# Nanobody edits against UPF0235 protein GX846_02815

The target is the bacterial UPF0235 protein GX846_02815.

Target sequence: MKKRVPDSTFTDIDARIIPKSSRNEITALEQGIVKIRVTAPPVDGLANRAVIELISKKFKIPKKNIEIISGDKSKNKRIRVHGISCLDF

Starting nanobody, numbered sequentially along the chain: QVQLVETGGGLVQAGGSLRLSCATSGFISDSYNMGWYRQAPGKERELVASIFGEKFILYADSVKGRFTISRDNAKNTISLEMNSLKPDDTAVYYCNISSFLDDDDDNWGQGTQVTVSS

Computed backbone of the complex, before any changes:
Amino acid sequence: MKKRVPDSTFTDIDARIIPKSSRNEITALEQGIVKIRVTAPPVDGLANRAVIELISKKFKIPKKNIEIISGDKSKNKRIRVHGISCLDF
Amino acid sequence: QVQLVETGGGLVQAGGSLRLSCATSGFISDSYNMGWYRQAPGKERELVASIFGEKFILYADSVKGRFTISRDNAKNTISLEMNSLKPDDTAVYYCNISSFLDDDDDNWGQGTQVTVSS
């Protein structure tokens, strides 16, 4: 029996985070992976909030639709963006 | 600033197709995020589709499979092919080009109206 298509509207982005950079920057590395530089240090959620802020600003997506779903304390993070689908990320 | 001009909007019946085009006044490069946003009456402007570099393409879930974004760097244009249009797609559609390297380099067109009748 064929399973029902999921009702949720989100996509996940795999990102390599580089904190304490000289500038904020998003670079596509390959399908499904981005490199994200933030000036914020990697302490007390500062880098994580800076990542969310940068994605929100650059893609013009509300911050409430962006969450880090894994890798809170890792340079390799999975970021969920609600209401968005991605082709060949 | 780069000037952006949207064309291709109009009135179409549900199930129909439209192609939006955005002509830019300047050179566009792989460092720019380029996209289409829409605003329906009483709603906030929302992302429809964007393209960064050659391969980083995002679509709103509501349009995936129906809309296709593309760019033509030789013609300095960005296009949105819209198929299987629904009344909920009715909005003013805006072209945007912004630099991921320069926070102040954010450019919007004037918008083009798309109206989908039932």
């Amino acid at each position: 029996m064929k399973k029902r298509v999921p009702d949720s509207t989100f996509t996940d982005i795999d990102a390599r985070i580089i904190p304490k950079s000289s500038r904020n920057e998003i670079t596509a590395l390959e399908q499904g992976i981005v490199k994200i530089r933030v000036t914020a240090p990697p302490v007390d959620g500062l880098a994580n909030r800076a990542v969310i802020e940068l994605i929100s600003k650059k893609f013009k997506i509300p911050k409430k639709n962006i969450e880090i779903i894994s890798g809170d304390k890792s340079k390799n993070k999975r970021i969920r963006v609600h209401g968005i689908s991605c082709l060949d990320f | 600033q780069v000037q952006l001009v949207e064309t291709g909007g109009g009135l179409v019946q549900a199930g129909g197709s439209l192609r939006l085009s955005c002509a830019t006044s300047g050179f566009i490069s792989d460092s720019y995020n380029m996209g289409w946003y829409r605003q329906a009456p009483g709603k906030e402007r929302e992302l429809v589709a964007s393209i960064f570099g050659e391969k980083f393409i995002l679509y709103a879930d509501s349009v995936k499979g129906r809309f296709t974004i593309s760019r033509d760097n030789a013609k300095n244009t960005i296009s949105l092919e819209m198929n299987s249009l629904k009344p909920d797609d009715t909005a003013v559609y805006y072209c945007n080009i912004s630099s991921f390297l320069d926070d102040d380099d954010d450019n919007w067109g004037q918008g083009t109206q798309v109206t989908v009748s039932s």

All structures and binding effects described here are predicted by computation and have not been measured.

## S50D+S99D

S50D+S99D lowers predicted affinity, so the starting design remains the parent. In the parent, nanobody Ser50 in CDR2 grazes target Phe59, and the backbone of Ser99 in CDR3 hydrogen-bonds to target Lys58. The mutant cannot be placed with confidence. A charge beside the phenyl ring may be costly, but the two edits cannot be judged separately.

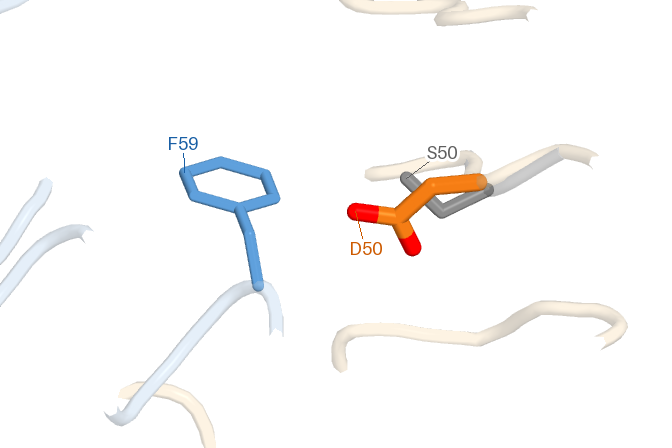
S50D near target Phe59, overlaid on the parent's pose, with the old side chain gray, the new one orange and target residues blue. These views use one predicted model apiece and draw its polar contacts as dashes; the text goes by what most predictions agree on, which may be fewer bonds.

## N33I+F56M

Predicted affinity rises with N33I+F56M, which becomes the parent. In CDR1, Ile33 gives up the hydrogen bond from Asn33 to the target's Lys58 backbone and packs against Lys58 and Phe59. In CDR2, Phe56 touched target Ile13, Val34 and Phe59, whereas Met56 meets Gly32 and Val34. Nanobody Phe52 now reaches Val34 and Phe59, and Ser98 bonds to Lys58, although Phe100 and Asp103 lose contacts. Better nonpolar packing around Phe59 is plausible, with neither edit isolated as the cause.

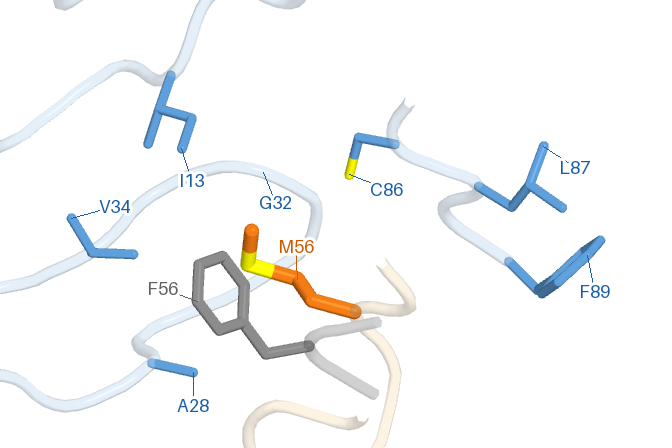
F56M among target residues including Ile13, Gly32 and Val34.

## F100W

F100W leaves predicted affinity about level and is not kept. Like Phe100, this CDR3 tryptophan pairs its backbone with target Ile26 and rests on Ile26 and Thr27. The larger ring also reaches Ala28, apparently to little benefit.

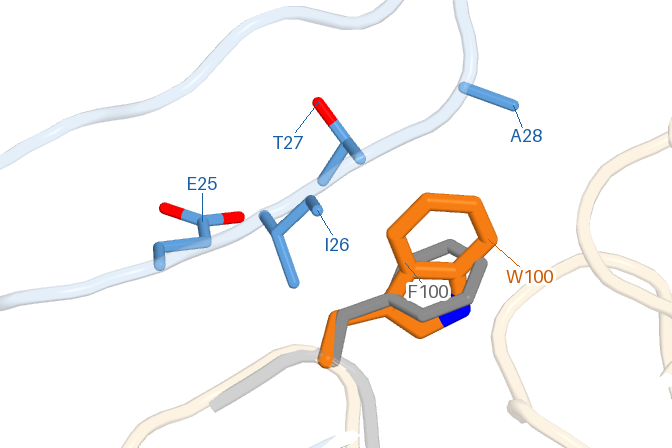
F100W beside target Glu25, Ile26, Thr27 and Ala28.

## I33Y

With I33Y, predicted affinity falls sharply, and the parent stands. Ile33 fits against target Lys58 and Phe59, while the tyrosine mutant has no reliable binding mode. The aromatic ring may be too bulky for this space.

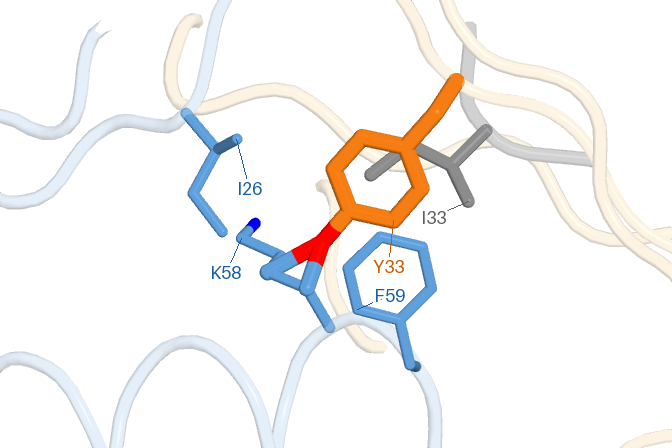
I33Y with target Ile26, Lys58 and Phe59.

## S98D

Predicted affinity is far lower for S98D, so Ser98 stays. This CDR3 serine hydrogen-bonds to target Lys58. Aspartate might seem a natural partner for lysine, yet no dependable complex emerges. Perhaps the site cannot accommodate a larger, charged group that is costly to strip of water.

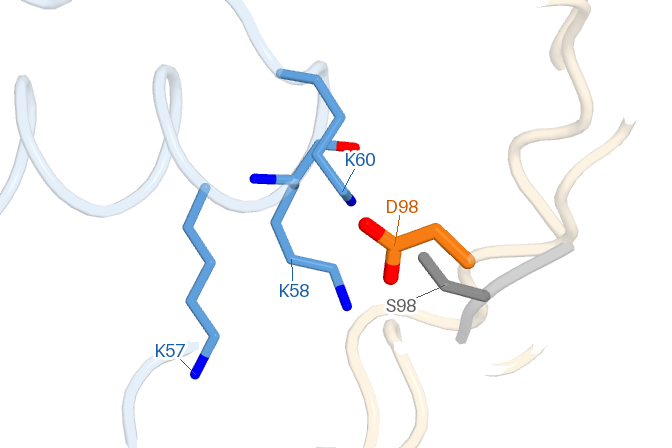
S98D overlaid on the parent's pose near target Lys57, Lys58 and Lys60.

## F100Q

F100Q raises predicted affinity and is carried forward. Phe100 lay on target Ile26 and Thr27, whereas Gln100 lies on Glu25 and Ile26 and still has a hydrogen bond to the Ile26 backbone. A flexible amide may suit this partly polar strand better than a ring. The gain comes despite nanobody Ser99 and Leu101 losing their bonds to Lys58, and Leu101 leaving Glu25.

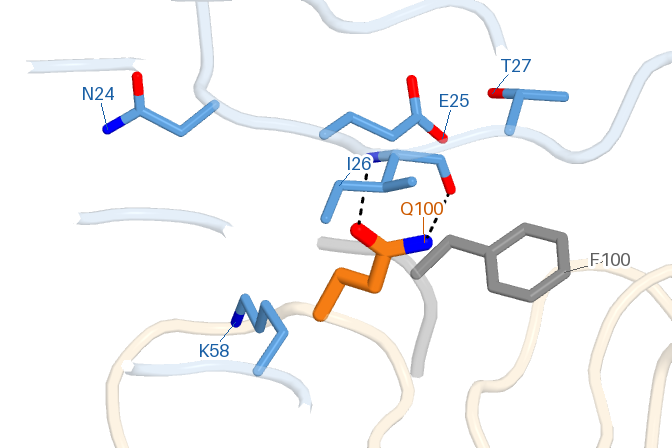
F100Q along target Asn24 to Thr27, with Lys58.

## I33R

A large fall in predicted affinity follows I33R, which is discarded. The parent's Ile33 is in contact with target Ile26, Lys58 and Phe59, but the mutant's position is uncertain. Arginine would bring length and positive charge to a largely nonpolar site beside a lysine. Together with the tyrosine result, this suggests a need for something compact.

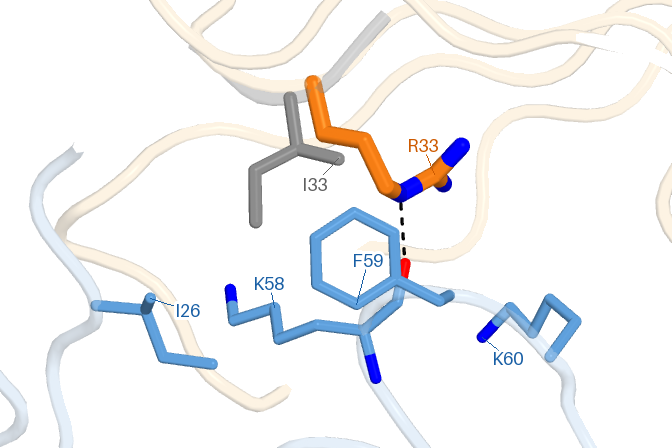
I33R with target Ile26, Lys58, Phe59 and Lys60.

## L58S+Q100H

For L58S+Q100H, predicted affinity is much lower, and neither edit is retained. Nanobody Leu58 in CDR2 covers target Phe59, Ile84 and Cys86, while Gln100 engages Glu25 and Ile26. No trustworthy arrangement is found for the mutant. Serine would leave a hydrophobic patch poorly covered, though the histidine may also contribute.

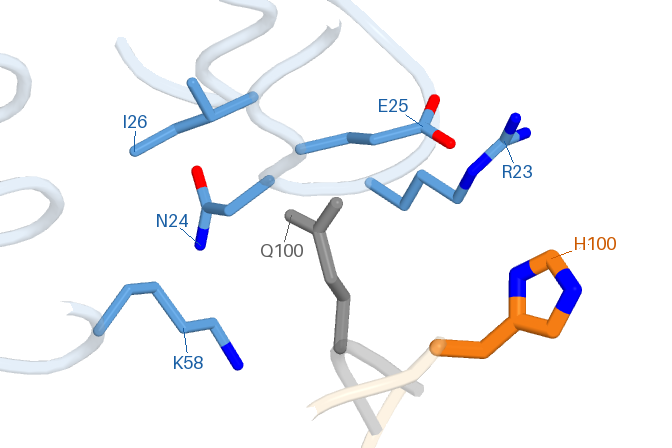
Q100H overlaid on the parent's pose near target Glu25, Ile26 and Lys58.

## F52G

Predicted affinity falls steeply with F52G, leaving the parent unchanged. Phe52 in CDR2 spans target Ile26, Thr27, Ala28 and Phe59, whereas glycine only brushes Ala28. Nanobody Met56 picks up Ala28 and Ser99 regains its bond to Lys58, but Asp61 loses one to Thr9. Removing the side chain probably leaves a gap and may loosen the loop.

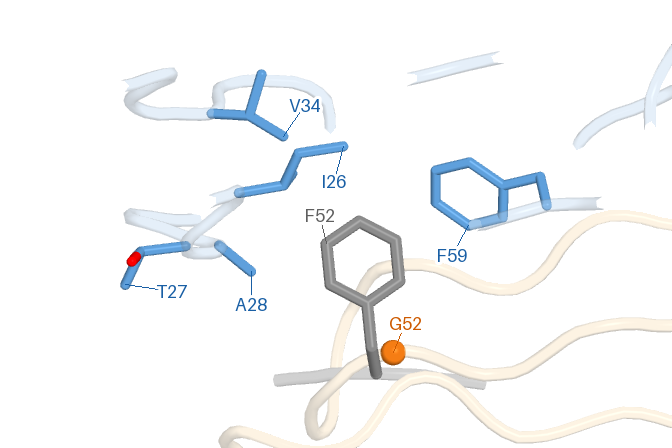
F52G facing target Ile26, Thr27, Ala28 and Phe59.

## N96T

N96T gives lower predicted affinity and is set aside. Asn96 in CDR3 scarcely reaches target Lys60. Threonine packs against it, and nanobody Ser98 gains a bond to the target's Lys58 backbone. These added contacts do not explain the decline.

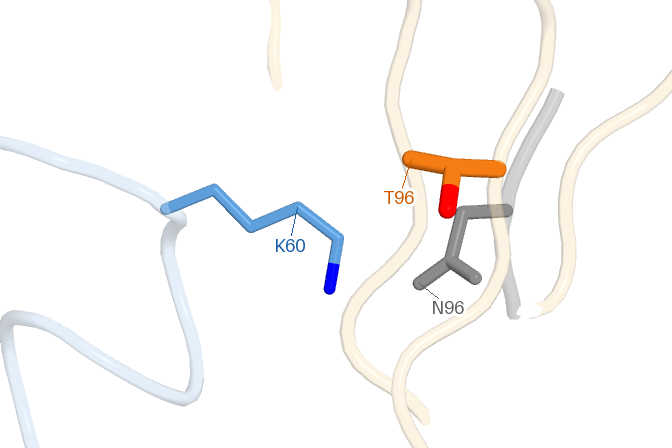
N96T beside target Lys60.

## L58T

On its own, L58T lowers predicted affinity greatly, so Leu58 is kept. Its contacts with target Phe59, Ile84 and Cys86 give way to a complex that cannot be modelled confidently. Threonine is shorter and carries a hydroxyl, both likely drawbacks against this nonpolar patch.

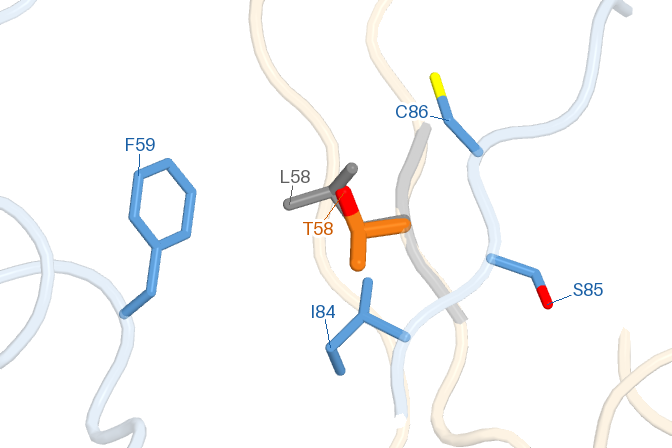
L58T overlaid on the parent's pose near target Phe59, Ile84 and Cys86.

## Y59K

Predicted affinity is essentially unchanged by Y59K, which is not adopted. This CDR2 position keeps its backbone hydrogen bond with target Ser85 but loses the tyrosine's packing on Leu87. The backbone pairing, which needs no particular side chain, may explain the tolerance.

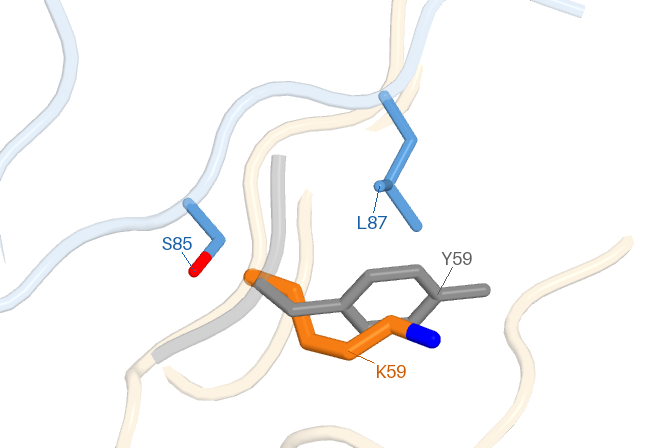
Y59K beside target Ser85 and Leu87.

## L58V

The L58V mutant has lower predicted affinity and does not replace the parent. Valine holds on to target Ile84 and Cys86 but no longer reaches Phe59, and new contacts from nanobody Lys55 to Leu29 and Glu30 do not compensate. The loss is milder than with the similarly shaped threonine, suggesting that both nonpolar character and reach matter.

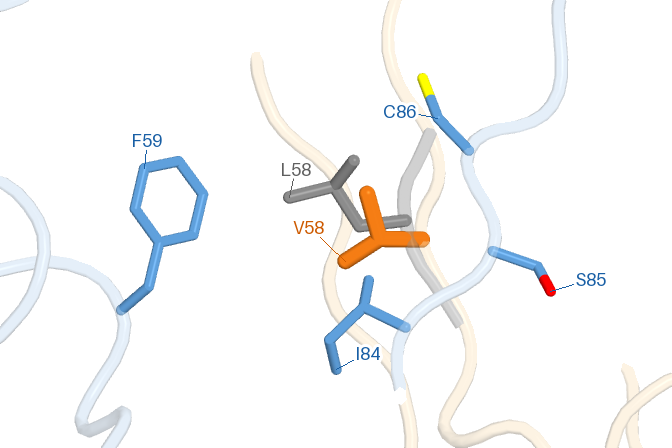
L58V with target Phe59, Ile84 and Cys86.

## F52V+K55R

Predicted affinity is higher with F52V+K55R, the new parent. Val52 keeps target Ala28 and Phe59 while releasing Ile26 and Thr27, so an aromatic ring seems dispensable. Also in CDR2, Lys55 rested on target Phe89, whereas Arg55 lies along Ala28 and Leu29 and pairs its backbone with Gln31. Nanobody Met56 also gains Gln31, and Asp103 bonds to Asn24. Either edit, or both, could account for the improvement.

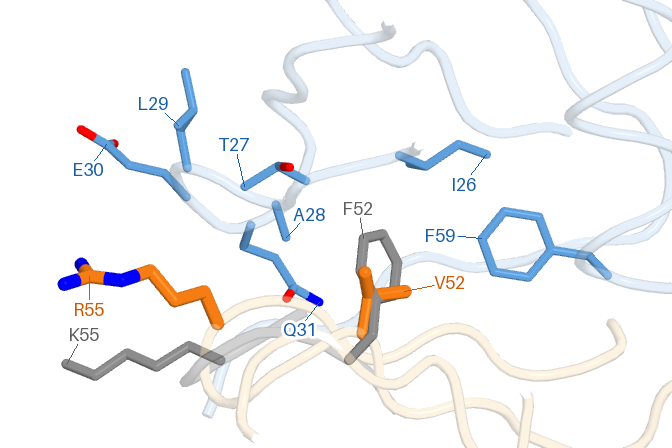
F52V+K55R with target Ile26 to Gln31 and Phe59.

## Y59M

Y59M brings a rise in predicted affinity and joins the parent. Methionine preserves both the backbone bond to target Ser85 and the packing on Leu87. Nearby, nanobody Glu54 gains Phe89, Ile57 gains Leu87 and Asp61 bonds to the Ser85 backbone, while Met56 loses Val34 and Asp103 loses bonds to Asn24 and Lys57. A flexible, nonpolar side chain may let CDR2 settle closer to this strand.

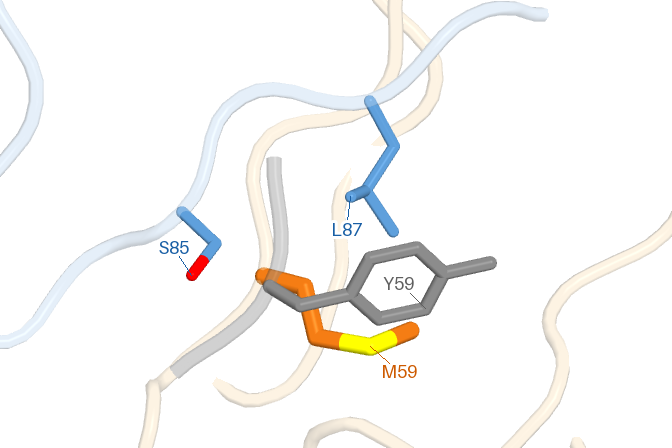
Y59M beside target Ser85 and Leu87.

## E54K

E54K makes little difference to predicted affinity, and Glu54 remains in CDR2. The glutamate packs on target Phe89, which lysine barely reaches. Nanobody Arg55 trades Ala28 and Leu29 for a backbone bond with Phe89, Met56 recovers Val34 and Asp105 packs on Lys58. These shifts may offset one another, and no charge preference is evident.

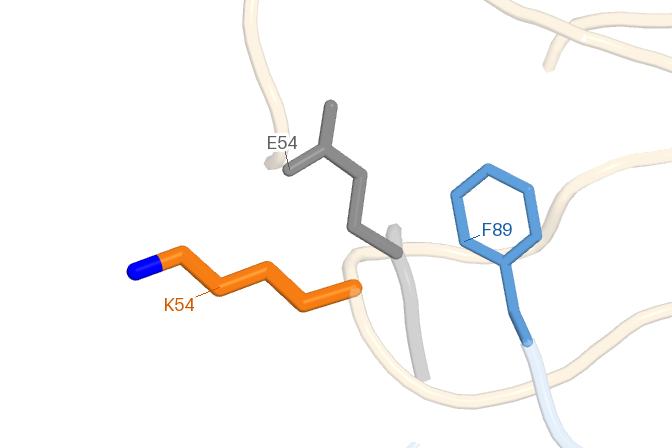
E54K next to target Phe89.

## S98A

Predicted affinity falls with S98A, so the serine is retained. Alanine lacks the hydroxyl that bonds to target Lys58 and only skims that residue. Contacts rearrange elsewhere: nanobody Ser99 bonds to Lys58 through its backbone, while Val52 and Met56 lose Ala28. Taken with the aspartate result, this points to a small, neutral hydrogen-bonding group.

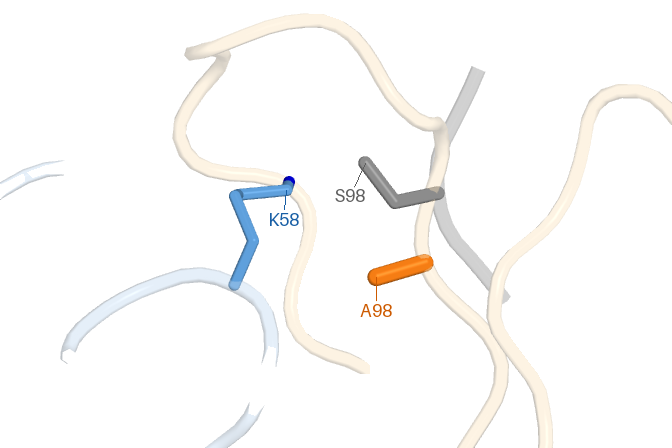
S98A next to target Lys58.

## I57H+Q100K

The pair I57H+Q100K lowers predicted affinity and is not carried forward. In CDR2, His57 keeps the backbone bond with target Leu87 and the contact with Phe89, and adds a bond to Gln31, but loses isoleucine's packing on Leu87. Lys100 forms a salt bridge with target Glu25 and bonds to the Ile26 backbone, yet gives up glutamine's packing on Ile26 and Lys58. Nanobody Ile51 and Glu54 also leave Phe89. Lost packing may outweigh the new polar contacts, though each edit's share is unknown.

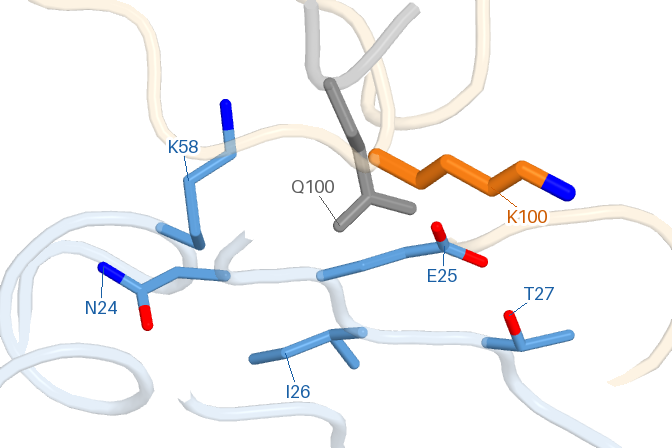
Q100K along target Asn24 to Thr27, with Lys58.

## N33I+F52V+K55R+F56M+Y59M+F100Q

The best design overall carries these six edits. Its predicted affinity is far higher than the starting nanobody's, and its interface is modelled with confidence.

Final sequence: QVQLVETGGGLVQAGGSLRLSCATSGFISDSYIMGWYRQAPGKERELVASIVGERMILMADSVKGRFTISRDNAKNTISLEMNSLKPDDTAVYYCNISSQLDDDDDNWGQGTQVTVSS

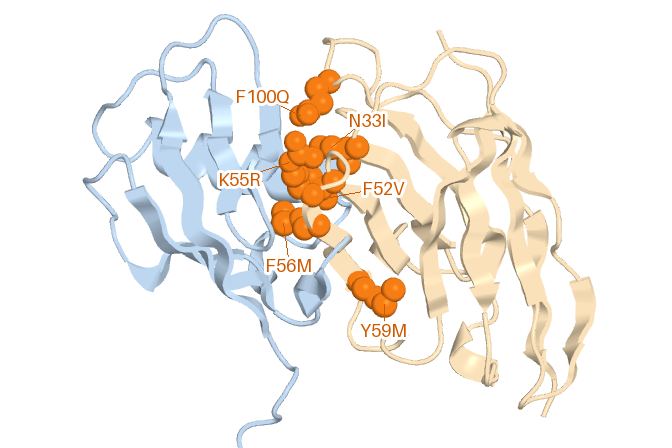
The whole final complex, with the target pale blue, the nanobody pale orange and the side chains that differ from the start as orange spheres.

## What the target wants from a binder

The predictions favor nonpolar cover around target Phe59. Compact isoleucine suits nanobody position 33, and leucine at 58 spans Phe59, Ile84 and Cys86. Position 52 appears to need a nonpolar side chain, with valine sufficient alongside Arg55. That arginine and Met56 cover target Ala28, Leu29 and Gln31, although their individual contributions are unresolved.

Nanobody positions 57, 59 and 61 make backbone bonds with target Leu87, Ser85 and Gly83, and Ile57 and Met59 add packing on Leu87. In CDR3, the predictions favor neutral polar side chains at two sites: Ser98 for target Lys58, and Gln100 for Glu25 and Ile26. Asp105 supplies salt bridges to Lys57 and Lys58 in the final model, but its importance is untested.

The predictions disfavor tyrosine or arginine at 33, glycine at 52, shorter or polar residues at 58, threonine at 96, and aspartate or alanine at 98. Adding a charge opposite a charged target residue is no guarantee of higher predicted affinity.